# Designing an antibody against an ArsR/SmtB family regulator

The starting design is an antibody Fv, a pair of heavy-chain and light-chain variable domains, that sits across a helix and the neighboring strands of its target. That target is an ArsR/SmtB family metalloregulatory transcription factor from the Bacillus amyloliquefaciens group. Every structure and binding outcome here comes from prediction, and none has been measured.

Target sequence: MEKAEINHIIDFLKLLSDKSKFKILILLSHKKMYANEIAEQLNLTNATISHHMRILTLQGLVESTRNQNKTYYYLNSSKFDSLLNGLLKKFKAVPGLDGDE

Starting design: VH: EVKLHQSGAELVNPGASVKISCKAPGYSSTLGLIEWVKQRPGHGLEWIGEINSSSGKTNYNEKFKDKATFTADTSSNTAYMQLSSLTSDDSAVYYCAKYDYPYWGQGTTVTVSS VL: DIELTQSPSSMYASLGERVTITCKASQDVDDEVNWFQQKPGKSPKTLIYHATLLEDGVPSRFSGSGSGQDYSLIISSLEFEDMGIYYCLQYDSIPDTFGGGTKLELK

Residues are numbered sequentially along each chain, without a standard antibody scheme. On the target's strands, Arg66 forms salt bridges with heavy-chain Glu35 and Glu50 and light-chain Asp96. On the helix, target Arg54 pairs with heavy-chain Asp100 and light-chain Glu55, while heavy-chain Pro102 and Tyr103 cover target Leu58.

Each step applies a mutation to the baseline, the best design so far.

## Step 1: heavy-chain Tyr99 to Thr

Tyr99, in CDR-H3, lies against target Arg66 and Thr71 and hydrogen-bonds to the latter. Can a smaller hydroxyl-bearing residue do its job?

The predicted effect is negative, and the antibody cannot be placed reliably. Threonine probably lacks the reach and broad face of the ring.

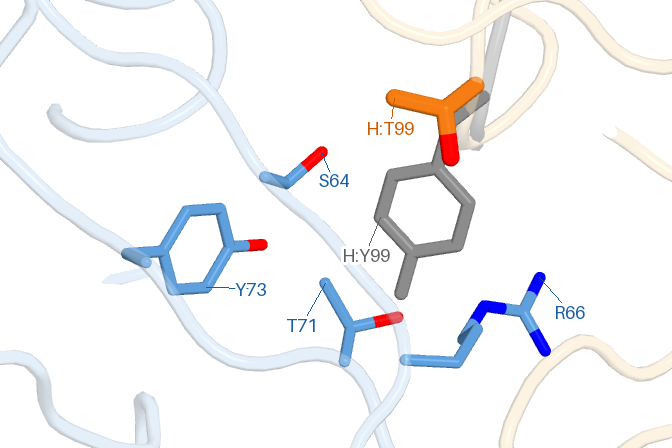
Heavy-chain Tyr99 to Thr beside target Ser64, Arg66, Thr71 and Tyr73, with the old side chain gray, the new one orange and target residues blue. Only one of the repeated predictions is pictured each time, with dashes for its possible hydrogen bonds; the text follows the consensus of the predictions, so the two can differ.

## Step 2: light-chain Ile94 to Pro

Ile94, in CDR-L3, rests on target Arg66, and its backbone hydrogen-bonds to target Asn69. How does proline fare here?

Its predicted effect is negative, with no dependable binding arrangement. Proline's ring may fit Arg66 less well or distort the loop.

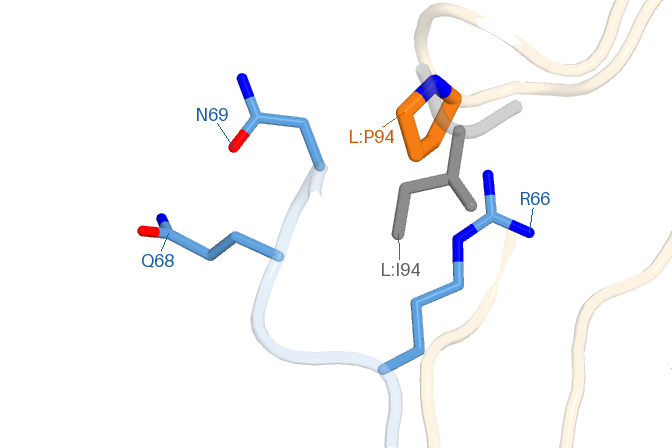
Light-chain Ile94 to Pro near target Arg66, Gln68 and Asn69.

## Step 3: light-chain Asp30 to Tyr

Asp30, in CDR-L1, makes no lasting contact with the target. What happens with a large aromatic residue in its place?

The mutation has a negative predicted effect and leaves the docking uncertain. The contacts do not explain why.

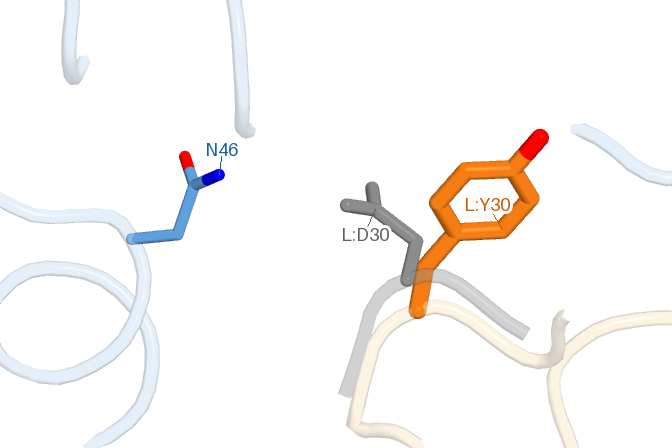
Light-chain Asp30 to Tyr, shown with target Asn46.

## Step 4: heavy-chain Thr30 to His

Thr30, in CDR-H1, only grazes target Asn76. What does a larger polar side chain change?

The predicted effect is positive, and His30 joins the baseline. It settles against target Gly60 and hydrogen-bonds to target Glu63, probably because its ring reaches farther and can donate to a carboxylate. The gain comes even though heavy-chain Glu50 stops packing against target Arg66 and light-chain Ile94 loses its bond to target Asn69.

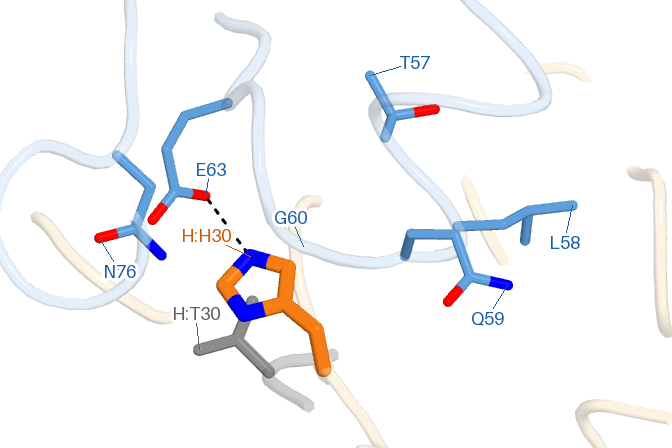
Heavy-chain Thr30 to His near target Gly60, Glu63 and Asn76.

## Step 5: heavy-chain Tyr99 to Thr

With His30 present, Tyr99 still meets target Arg66 and Thr71. Does threonine behave differently in this setting?

Here the predicted effect is strongly negative, and no trustworthy complex emerges. The new CDR-H1 contacts apparently cannot compensate for losing the ring.

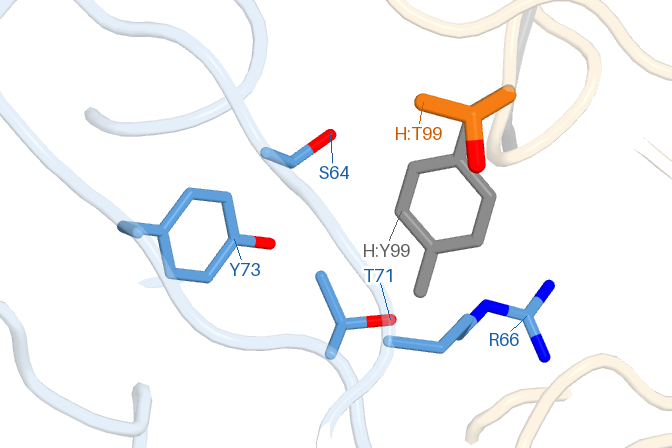
Heavy-chain Tyr99 to Thr beside target Ser64, Arg66, Thr71 and Tyr73.

## Step 6: heavy-chain Tyr101 to Ser

Tyr101, in CDR-H3, just brushes target Arg54. Can it shrink to serine?

Shrinking it has a large negative predicted effect, and the antibody's position becomes unclear. So faint a contact hardly explains this, though the ring may support the loop that carries heavy-chain Asp100 and Pro102.

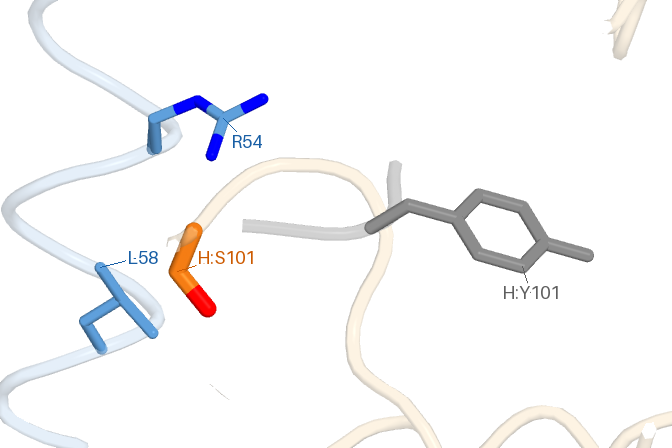
Heavy-chain Tyr101 to Ser near target Arg54 and Leu58, with the variant laid onto the earlier design's pose.

## Step 7: light-chain Ile94 to Val

Ile94 now simply leans on target Arg66. Is valine, one carbon shorter, interchangeable with it?

The predicted effect is sharply negative, with no reliable docking. Since both proline and valine fare badly, isoleucine's particular length and shape may be what matters.

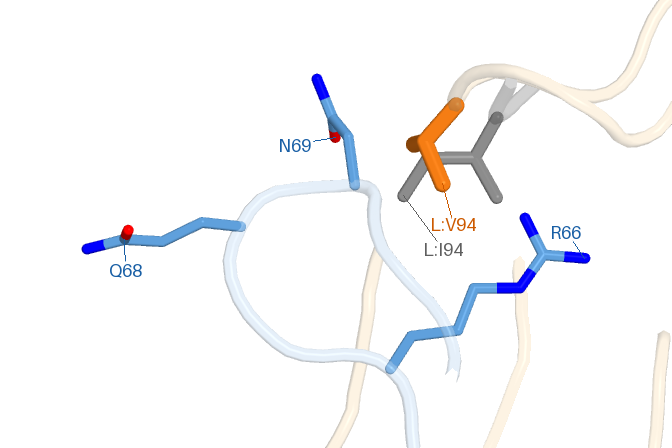
Light-chain Ile94 to Val near target Arg66, Gln68 and Asn69.

## Step 8: heavy-chain Asn59 to Ala

Asn59, in CDR-H2, makes only glancing contact with target Arg66. What follows from removing its amide?

A strongly negative predicted effect follows, and the complex is poorly defined. The amide may help organize the polar surroundings of Arg66, though its slight contact leaves that uncertain.

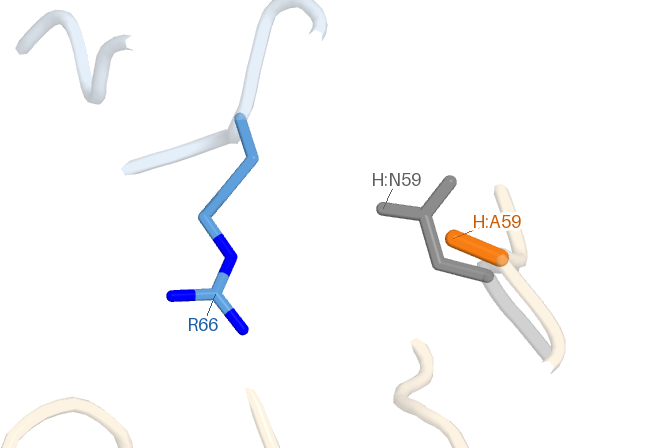
Heavy-chain Asn59 to Ala beside target Arg66.

## Step 9: heavy-chain Ser28 to Pro

Ser28, in CDR-H1, skims target His8, Gln59 and Lys79. How does a rigid residue suit this spot?

Proline has a positive predicted effect and is carried forward alongside His30. Its ring sits against target Gln59, at the end of the helix. It probably offers a better packing surface and may also steady the loop.

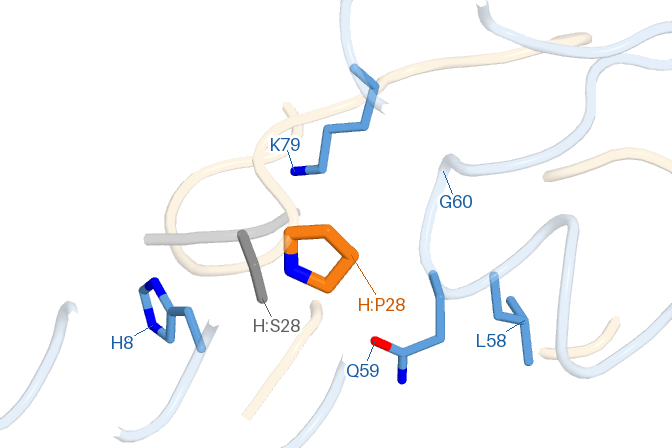
Heavy-chain Ser28 to Pro near target His8, Gln59 and Lys79.

## Step 10: light-chain Asp96 to Ser

Asp96, in CDR-L3, forms a salt bridge with target Arg66. With other acids nearby, can this one become neutral?

The predicted effect is heavily negative. Ser96 makes no consistent target contact, and hydrogen bonds vanish from heavy-chain Asn59 and light-chain Tyr91 to target Arg66, and from light-chain Ile94 to target Gln68. New contacts, including a salt bridge from light-chain Asp92 to target Lys70, do not compensate. Asp96 likely positions the arginine for its other partners.

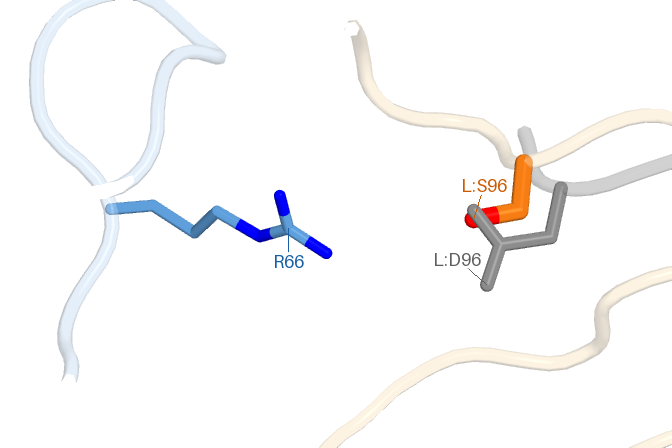
Light-chain Asp96 to Ser beside target Arg66.

## Step 11: light-chain Tyr91 to Trp

Tyr91, in CDR-L3, hydrogen-bonds through its backbone to target Arg66. What does a bigger ring do?

Tryptophan's predicted effect is strongly negative, although that bond survives. Heavy-chain Tyr99 trades its packing against target Arg66 for contacts with target Thr57 and Tyr73. Heavy-chain Asn52 and Asn59 lose bonds to target Thr65 and Arg66, respectively. The extra bulk seems to rearrange the center of the interface.

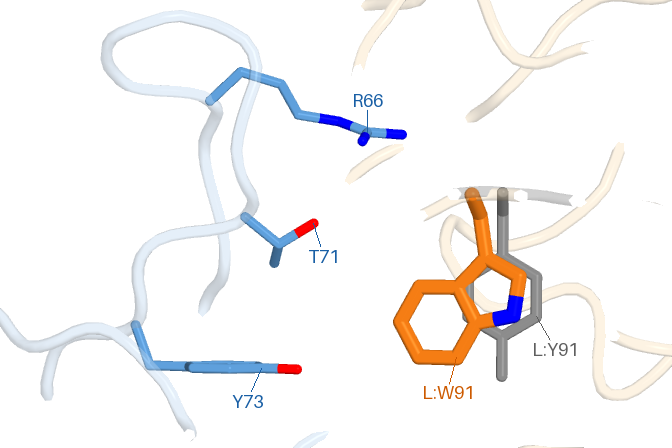
Light-chain Tyr91 to Trp near target Arg66, Thr71 and Tyr73.

## Step 12: light-chain Tyr49 to Asn

Tyr49, a framework residue, hydrogen-bonds to target His51 and lies along target Arg54. Can an amide stand in for it?

The swap has a large negative predicted effect and yields no convincing placement. Asparagine can form hydrogen bonds, but is probably too short to serve both helix residues.

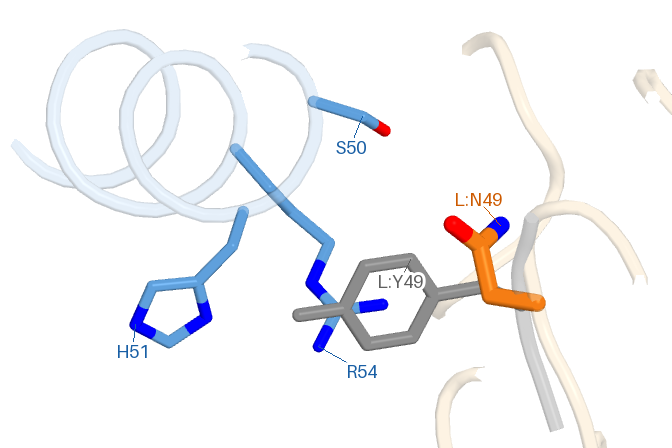
Light-chain Tyr49 to Asn near target Ser50, His51 and Arg54.

## Step 13: heavy-chain Asn52 to Gln

Asn52, in CDR-H2, hydrogen-bonds to target Thr65, Tyr74 and the backbone of Ser64. What if its amide extends one carbon farther?

The predicted effect is positive, so Gln52 enters the baseline. It keeps only the bond to the Ser64 backbone, so the contacts do not explain the gain. The longer side chain may meet the strand at a more comfortable angle.

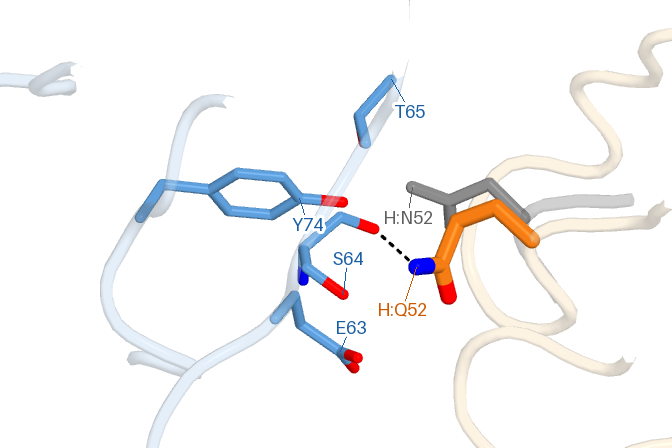
Heavy-chain Asn52 to Gln near target Ser64, Thr65 and Tyr74.

## Step 14: heavy-chain Tyr99 to Thr

Tyr99 now covers target Ser64 as well as Arg66 and Thr71, and still hydrogen-bonds to Thr71. How does threonine do on this baseline?

Once more the predicted effect is strongly negative. Thr99 scarcely reaches Ser64 and Arg66. Heavy-chain Asp100 loses its salt bridge to target Arg54, and heavy-chain Lys57 lets go of target Thr65 and Asn67. The ring appears to seat the antibody against both helix and strands.

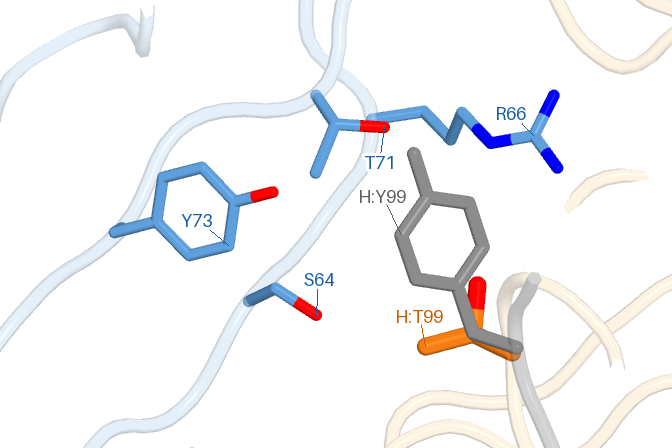
Heavy-chain Tyr99 to Thr beside target Ser64, Arg66, Thr71 and Tyr73.

## Step 15: heavy-chain Gln52 to Gly

Gln52 hydrogen-bonds to the backbone of target Ser64. Does this position need a side chain?

Removing it gives a strongly negative predicted effect and an unresolved binding arrangement. Asparagine and glutamine both offer the strand an amide, whereas glycine offers none and may loosen the loop.

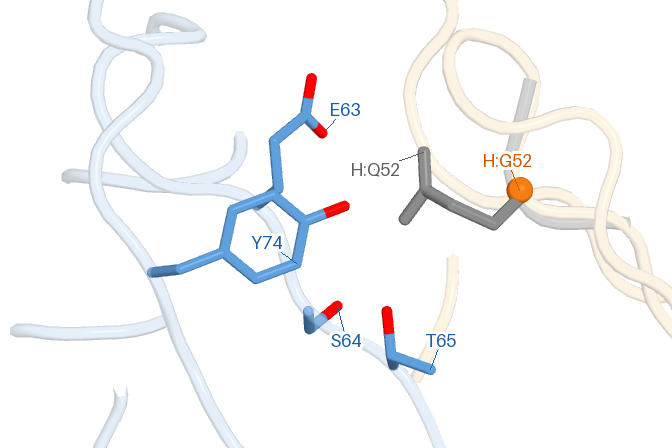
Heavy-chain Gln52 to Gly near target Ser64, Thr65 and Tyr74, with the variant laid onto the earlier design's pose.

## Step 16: light-chain Leu53 to Ile

Leu53, in CDR-L2, now has only light contact with target Ala47 and His51. Does moving its branch point matter?

The predicted effect is about neutral, and the baseline keeps leucine. Ile53 nestles against Ala47, while light-chain Ile94 loses a backbone hydrogen bond to target Gln68. This edge position seems to accept either hydrophobic shape.

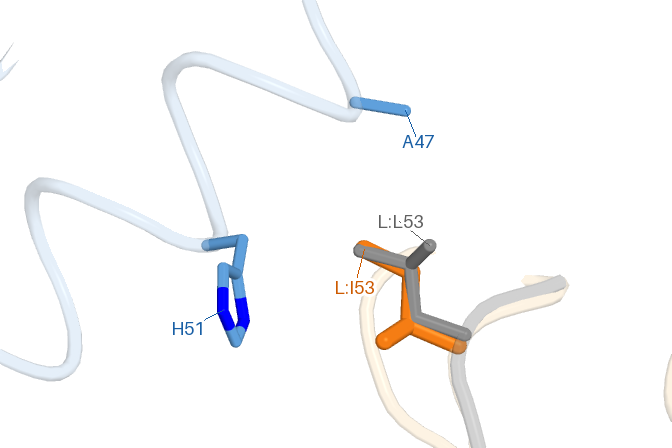
Light-chain Leu53 to Ile near target Ala47 and His51.

## Step 17: heavy-chain Leu33 to Asn

Leu33, in CDR-H1, sits at the fringe of target Ser64 and Arg66. What does a polar residue of similar size bring?

It brings a strongly negative predicted effect. Asn33 hydrogen-bonds to Ser64, including its backbone, and heavy-chain Glu50 regains packing against Arg66. However, heavy-chain Lys57 loses its bond to target Asn67, and light-chain Ile94 loses one to target Gln68. Leucine may be a nonpolar spacer that keeps its neighbors aligned.

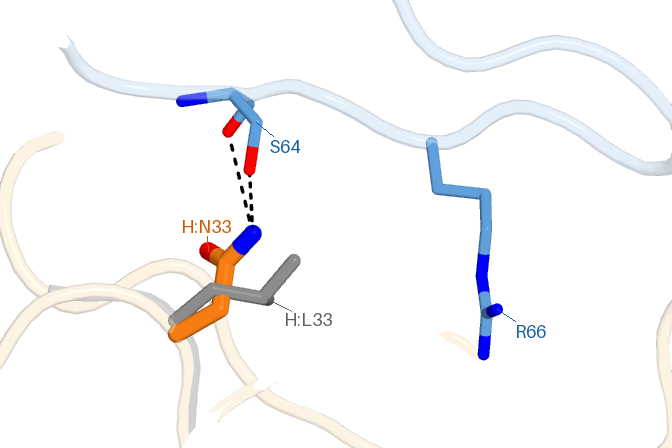
Heavy-chain Leu33 to Asn beside target Ser64 and Arg66.

## The resulting design

The best design carries three heavy-chain mutations: Ser28 to Pro, Thr30 to His and Asn52 to Gln. It is predicted to be far better than the start, with moderate confidence in the modelled interface.

Final design: VH: EVKLHQSGAELVNPGASVKISCKAPGYPSHLGLIEWVKQRPGHGLEWIGEIQSSSGKTNYNEKFKDKATFTADTSSNTAYMQLSSLTSDDSAVYYCAKYDYPYWGQGTTVTVSS VL: DIELTQSPSSMYASLGERVTITCKASQDVDDEVNWFQQKPGKSPKTLIYHATLLEDGVPSRFSGSGSGQDYSLIISSLEFEDMGIYYCLQYDSIPDTFGGGTKLELK

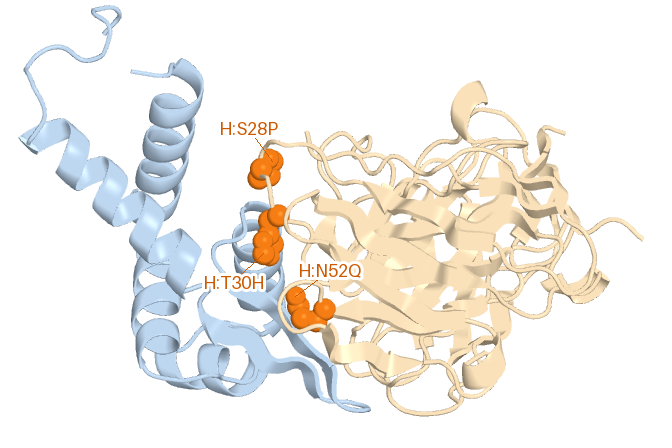
The whole final complex, with the target pale blue, the antibody pale orange and side chains that differ from the start as orange spheres.

## What this target wants

The predictions favor an acidic pocket for target Arg66, made of heavy-chain Glu35 and Glu50 and light-chain Asp96, with heavy-chain Tyr99 and light-chain Ile94 alongside. On the helix, they favor light-chain Tyr49 against target His51 and Arg54. The acids pairing with Arg54 and the hydrophobic cover over target Leu58 also persist, though neither was mutated.

The predicted gains come from the heavy chain: proline at 28 against target Gln59, histidine at 30 reaching target Glu63, and glutamine at 52 meeting the target's Ser64 backbone.

The predictions disfavor shrinking the interface tyrosines or light-chain Ile94, neutralizing light-chain Asp96, enlarging light-chain Tyr91 and removing the amides at heavy-chain 52 and 59. They also favor keeping heavy-chain Leu33 and Tyr101 and light-chain Asp30: little direct contact does not make a residue dispensable, and extra hydrogen bonds do not guarantee better predicted binding.